# Nanobody substitutions at the surface of ribosomal protein uL14

The target is large ribosomal subunit protein uL14 from Ehrlichia chaffeensis.

Target sequence: MIQKNTLLDVADNSGARKVLCIGLLNGKKSASVGDVIVVSTKLITPRGKVSKGKVYKAVIVRVKKAVRRLDGSVIKFSSNAVVLINDQGDPLGTRVFGPIKKLPFGLFSKVMSLAVEVL

Starting nanobody, numbered sequentially along its chain: EVQLVESGGGLVQAGGSLRLFCAASGFTFEDSFIAWLRQAPGKRREWVATIFTNGITVYADSVKDRFTISRDNAKNTVSLQMNSLKPEDTAIYFCARAKDESDWDTVEGFDYWGQGTQVTVSS

Predicted starting complex, target first:
Amino acid sequence: MIQKNTLLDVADNSGARKVLCIGLLNGKKSASVGDVIVVSTKLITPRGKVSKGKVYKAVIVRVKKAVRRLDGSVIKFSSNAVVLINDQGDPLGTRVFGPIKKLPFGLFSKVMSLAVEVL
Amino acid sequence: EVQLVESGGGLVQAGGSLRLFCAASGFTFEDSFIAWLRQAPGKRREWVATIFTNGITVYADSVKDRFTISRDNAKNTVSLQMNSLKPEDTAIYFCARAKDESDWDTVEGFDYWGQGTQVTVSS
Repeated sequence: MIQKNTLLDVADNSGARKVLCIGLLNGKKSASVGDVIVVSTKLITPRGKVSKGKVYKAVIVRVKKAVRRLDGSVIKFSSNAVVLINDQGDPLGTRVFGPIKKLPFGLFSKVMSLAVEVL
Repeated sequence: EVQLVESGGGLVQAGGSLRLFCAASGFTFEDSFIAWLRQAPGKRREWVATIFTNGITVYADSVKDRFTISRDNAKNTVSLQMNSLKPEDTAIYFCARAKDESDWDTVEGFDYWGQGTQVTVSS
């Protein structure tokens, strides 16, 4: 479960490496895979598409806590990770690194298309 | 000196609309999180909405889909469009600047406040 002040990895090539969850949308107190959160950048690479200490939207693509899928199986990841997105839900970067959890149908299709493996 | 000045309050009938404005000066406006909070008679001040530096917005559940916060960095202003107003929305509305990124949805998270503008919604 992702809460305000949770530090997350970034699973894209936007230039952000670590981000801090500074806000949850829609009155939620916690978030998981497929939720959009508000983040600030804490660690970046030089000359990337993002600036340090700036605010972005991000979709959660991996969580450490177990996630139950519709067929009853359970999946969990070794880290919590996000992909930075614009207001349209499209990724800011051009690549998504590592496996991601399948996101809700009709949403984030471009993010999923950039992932090598969707679980 | 940091200043926040609210305007646009008034009396409106239930179901009506009103737009509030906040004029800011004395700080780097484009780098600040700005919020609207409100205090109804006899109640504690409560958070209403926050706009972040890149225009991302977050709303309290009680006003979501009825209120819209926006900012104009060229004019150093924040506005709050309030639609479908209810008598429960009657309050003094304050514009406030967040201290930092960590606490922008509680009263304790704000270091500078305007004087407030009264909104009264009649039934």

All structures and outcomes here are computed predictions about the interface, not measurements.

## CDR2 and the target's strands

Round 1 tries Ile56Ala in the binder's CDR2. Predicted binding after the substitution is about unchanged. Ile56 rests against target Val38, Tyr56 and Lys57, and alanine keeps all but the tyrosine. Binder Ser102 also gains a backbone hydrogen bond to target Lys4, which may offset the loss. The starting design stays.

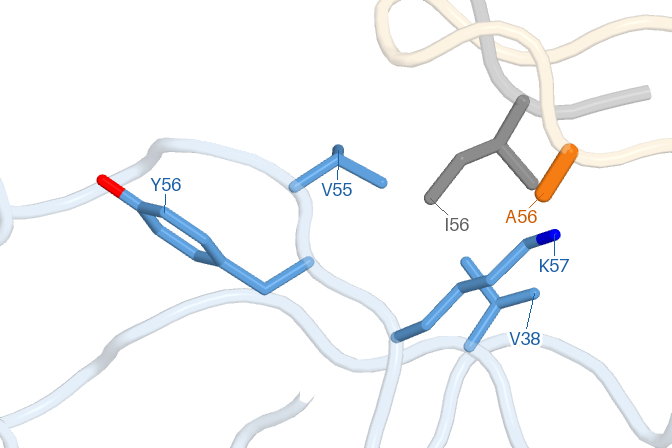
Ile56Ala beside target Val38, Val55, Tyr56 and Lys57, with the old side chain gray, the new one orange and target residues blue. Here and below, any dashes link polar atoms that lie close in one sampled model; the description keeps to bonds found in a majority of the models.

## CDR3 and the target's N-terminus

Round 2 tries Asp103Asn + Phe110Met. This binder is predicted to hold the target slightly more tightly than the best design so far. Asp103 only grazes target Lys4, Asn103 makes no lasting contact, and position 110 makes none before or after. The contacts do not explain the gain, and neither substitution can be credited alone. Both are carried forward.

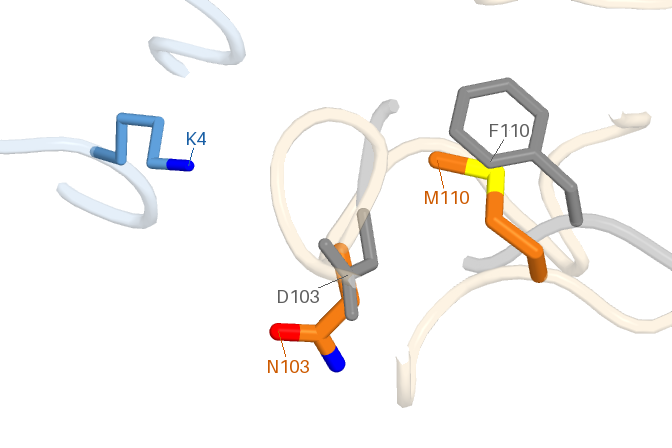
Asp103Asn + Phe110Met, shown with target Lys4.

Round 3 tries Ser102Leu. Its computed effect on binding is favorable. Serine hardly reaches target Lys4, whereas leucine makes a backbone hydrogen bond to it and settles against target Asn5 and Ile22. Serine can form that bond too, as in round 1, so the gain probably comes from the larger nonpolar side chain covering more of the target. Leu102 is kept.

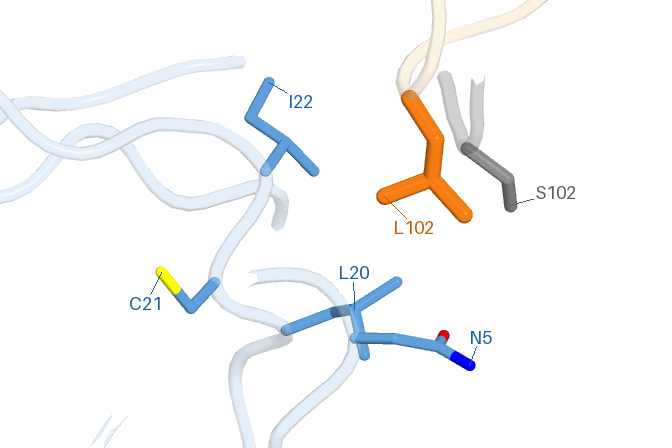
Ser102Leu beside target Asn5, Leu20, Cys21 and Ile22.

## CDR2 along target Lys54 to Lys57

Round 4 tries Thr53Val. According to the prediction, it makes the binder worse at holding the target. Threonine brushes target Val55, and valine only brushes target Lys54. Binder Asn54 gains contact with that lysine, while binder Phe33 loses target Val55. Replacing a hydroxyl with a methyl may act indirectly, through the neighboring loops. Thr53 stays.

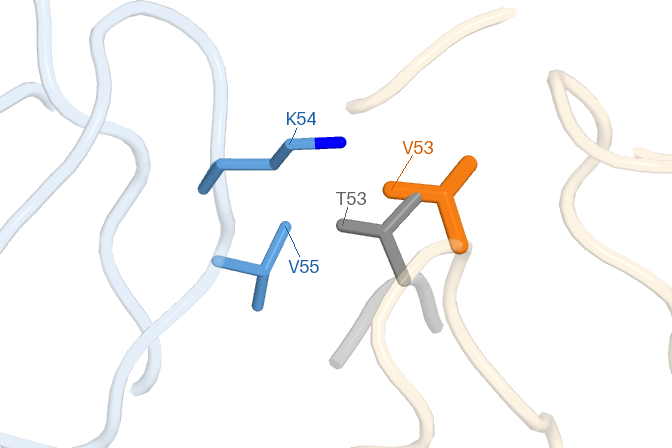
Thr53Val beside target Lys54 and Val55.

Round 5 tries Ile56Leu. Modelled binding after this substitution is slightly improved. In the current design, isoleucine touches target Val55 and Lys57, and leucine adds target Tyr56 between them. Branching farther from the backbone may fit this strand better. Elsewhere, binder Asn54 picks up target Lys54 and binder Trp104 lets go of target Lys4. Leu56 is carried forward.

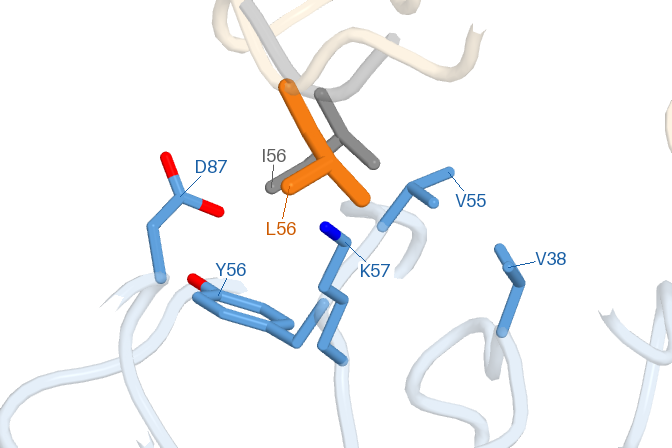
Ile56Leu among target Val38, Val55, Tyr56, Lys57 and Asp87.

## The nonpolar side chains of CDR3 and CDR2

Round 6 tries Trp104Leu. This binder is expected to bind far more weakly than the best design so far. Trp104 lies against target Ile22 and Gly23 and hydrogen-bonds to the Ile22 backbone. With leucine, the binder cannot be placed reliably on the target. Leucine lacks both the broad ring and the NH donor of tryptophan, and either may matter here. Trp104 stays.

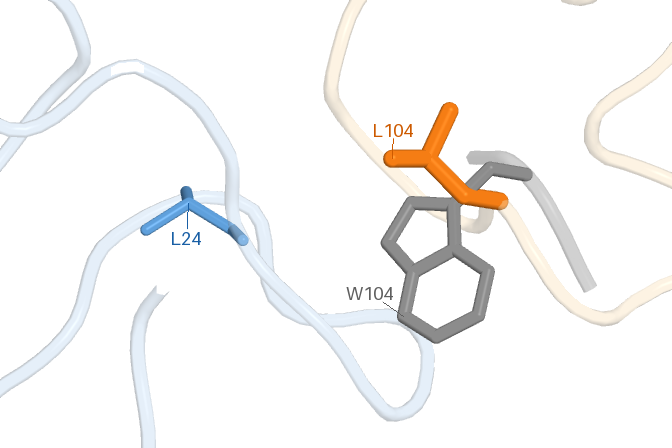
Trp104Leu near target Leu24, with the previous binder overlaid on the new pose.

Round 7 tries Leu56Val + Trp104Met. The predicted effect on binding is strongly unfavorable. No dependable pose remains to show what becomes of the leucine's contacts with target Val55 to Lys57, or the tryptophan's with target Ile22 and Gly23. Round 6 suggests that losing tryptophan could be enough, but this pair does not separate the two effects. Neither is kept.

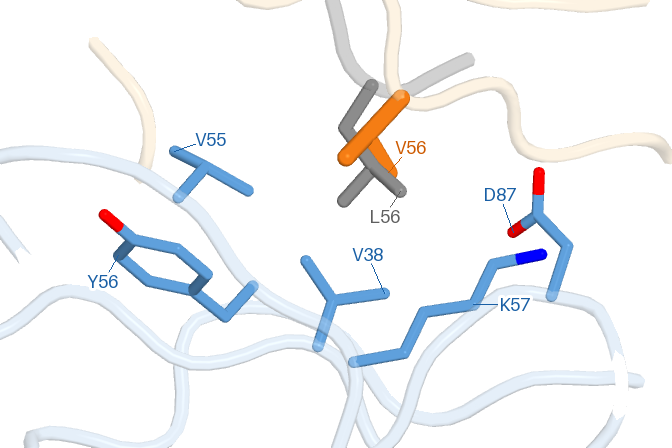
Leu56Val among target Val38, Val55, Tyr56, Lys57 and Asp87.

Round 8 tries Leu56Ala + Leu102Ser. In the prediction, the pair makes the binder far worse at holding the target. The pose shifts, and Ala56 meets target Val38 in place of Val55, Tyr56 and Lys57. Ser102 keeps the backbone bond to target Lys4 but no longer covers target Asn5 and Ile22.

Binder Phe52 loses target Val55, and binder Asn54 loses both target Lys54 and its bond to the Val55 backbone. New contacts, from binder Phe33 and Phe52 to target Ile22 and a salt bridge from binder Asp31 to target Lys54, apparently fail to compensate. Both leucines stay.

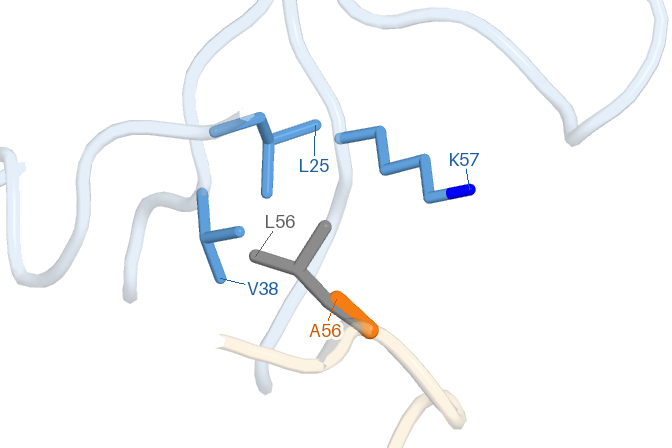
Leu56Ala near target Leu25, Val38 and Lys57, with the previous binder overlaid on the new pose.

Round 9 tries Leu56Ala alone. Predicted binding is reduced. Leucine's contacts along target Val55 to Lys57 shrink to a light touch on Val55. Binder Thr57 gains a backbone bond to target Lys57, but binder Phe33, Leu102 and Asp105 lose target Val55, Asn5 and Lys4, respectively.

The drop is smaller than in round 8, suggesting that Leu102Ser adds to the damage there. Alanine is tolerated in round 1, so its cost seems to depend on the residue replaced and the surrounding design. Leu56 stays.

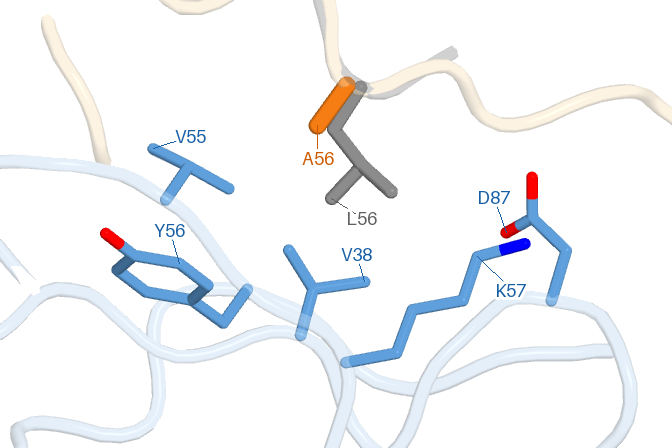
Leu56Ala among target Val38, Val55, Tyr56, Lys57 and Asp87.

## CDR3 at target Ser40 and Lys42

Round 10 tries Glu101Ser. This binder is predicted to bind much less tightly than the best design so far. Glu101 leans on target Ile22, hydrogen-bonds to target Ser40 and forms a salt bridge with target Lys42. Serine yields no trustworthy pose, plausibly because it is too short to reach these partners. Glu101 stays.

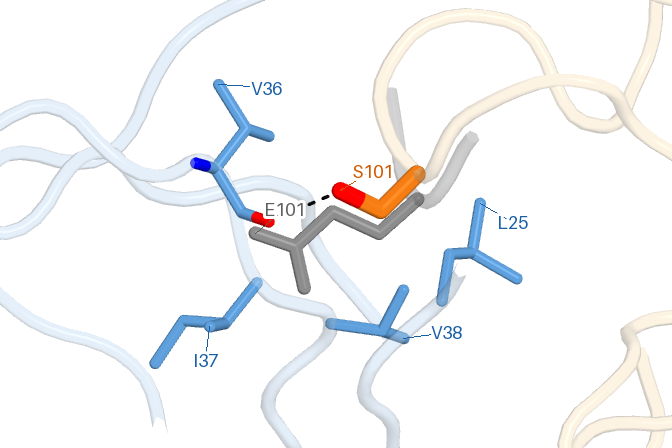
Glu101Ser near target Leu25, Val36, Ile37 and Val38, with the previous binder overlaid on the new pose.

Round 11 tries Glu101Lys. Its computed effect on binding is roughly neutral. Lysine gives up target Ile22 and Lys42, but keeps the hydrogen bond to target Ser40 and adds one to the backbone of target Gly53.

Binder Asp31, Phe33 and Leu56 gain target Lys54, Ile22 and Val38, respectively. Meanwhile binder Phe52 and Leu56 lose target Val55, and binder Asn54 loses target Lys54. Taken with round 10, this suggests that reach and hydrogen bonding matter more than the sign of the charge. Glu101 is retained.

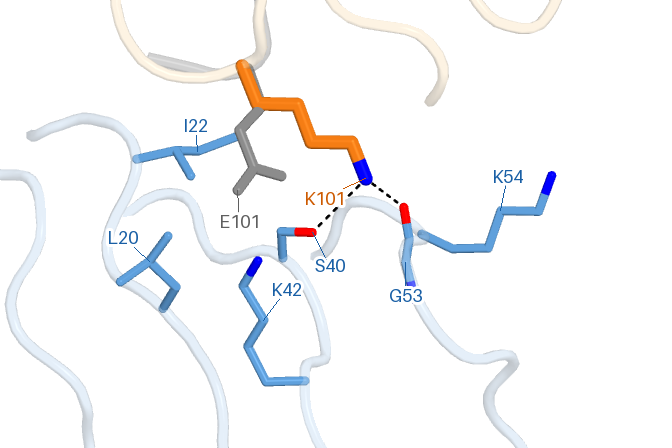
Glu101Lys among target Leu20, Ile22, Ser40, Lys42, Gly53 and Lys54.

## CDR2 near target Val55, CDR3 near target Asn5

Round 12 tries Thr53Pro. By prediction, it leaves the binder about as good at holding the target. A faint contact moves from target Lys54 to Val55. Binder Phe33 and Phe52 trade target Val55 for Ile22, and target Lys54 exchanges its contact with binder Asn54 for a salt bridge with binder Asp31.

Proline also lacks a hydroxyl, so that loss alone cannot explain round 4. The replacement contacts may make the difference. Thr53 stays.

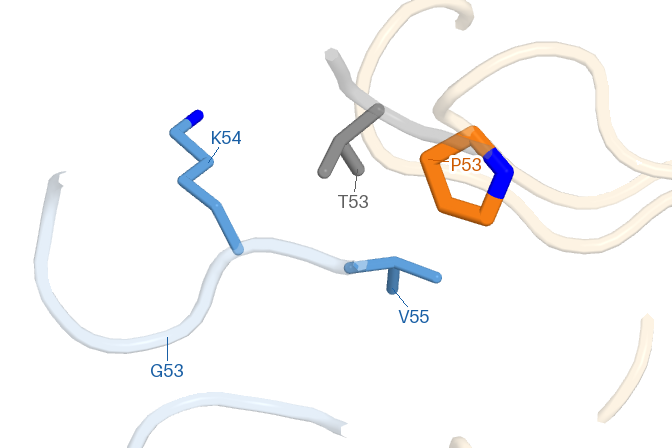
Thr53Pro beside target Gly53, Lys54 and Val55.

Round 13 tries Leu56Asp. Modelled binding after the substitution is greatly reduced. Leucine lies along target Val55, Tyr56 and Lys57, whereas aspartate leaves the binder's placement uncertain. Despite the nearby lysine, this patch probably offers mostly nonpolar surface, where a carboxylate is costly to bury. Leu56 stays.

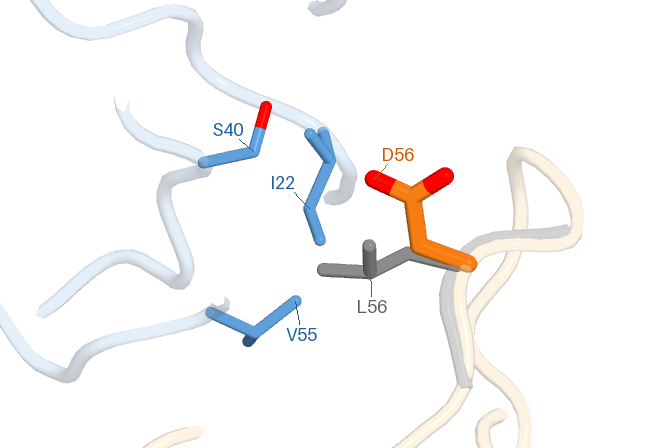
Leu56Asp near target Ile22, Ser40 and Val55, with the previous binder overlaid on the new pose.

Round 14 tries Leu102Gln. This binder is expected to hold the target far less tightly than the best design so far. Glutamine keeps the backbone bond to target Lys4, but replaces packing against target Asn5 and Ile22 with a hydrogen bond to Asn5.

Binder Asp61 gains target Asn26, while binder Phe33, Phe52 and Asn54 lose target Val55, Val38 and Lys54, respectively. As with serine, a polar side chain seems a poor replacement for leucine's nonpolar cover. Leu102 stays.

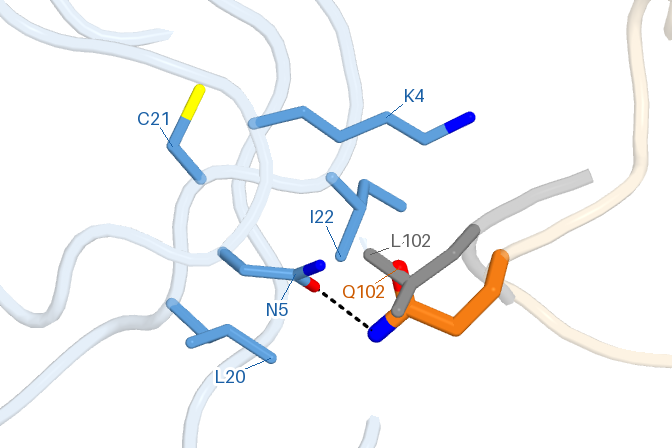
Leu102Gln among target Lys4, Asn5, Leu20, Cys21 and Ile22.

## The whole interface

The best design overall comes from round 5 and carries Ile56Leu + Ser102Leu + Asp103Asn + Phe110Met. Its predicted binding is far better than that of the starting design, and its interface is modelled with moderate confidence.

Final sequence: EVQLVESGGGLVQAGGSLRLFCAASGFTFEDSFIAWLRQAPGKRREWVATIFTNGLTVYADSVKDRFTISRDNAKNTVSLQMNSLKPEDTAIYFCARAKDELNWDTVEGMDYWGQGTQVTVSS

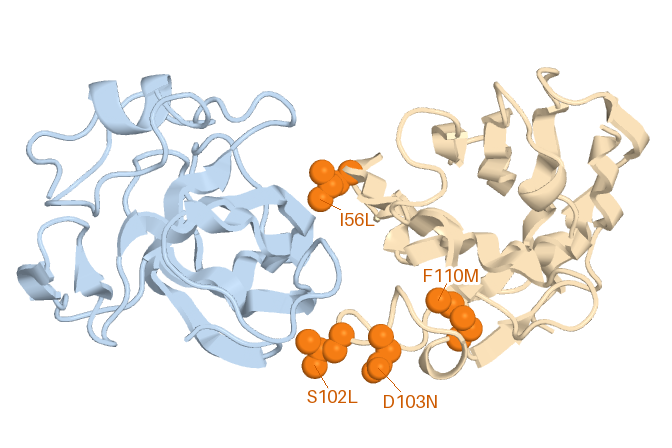
The final complex, with the target pale blue, the binder pale orange and side chains that differ from the start as orange spheres.

The predictions favor a binder whose CDR3 gathers around target Ile22. That means tryptophan at 104 for packing and a bond to the target's backbone, leucine at 102 for nonpolar cover, and a long hydrogen-bonding side chain at 101, glutamate or lysine, to reach target Ser40. Binder Asp105 adds a salt bridge to target Lys4, though its importance is untested.

In CDR2, they favor leucine at 56, slightly ahead of isoleucine, against target Val55 to Lys57. Binder Phe33, Phe52 and Asn54, also never varied, surround target Val55. The predictions argue against leucine in place of Trp104, serine or glutamine at 102, serine at 101, aspartate or alanine in place of Leu56, and valine at 53, where proline is tolerated.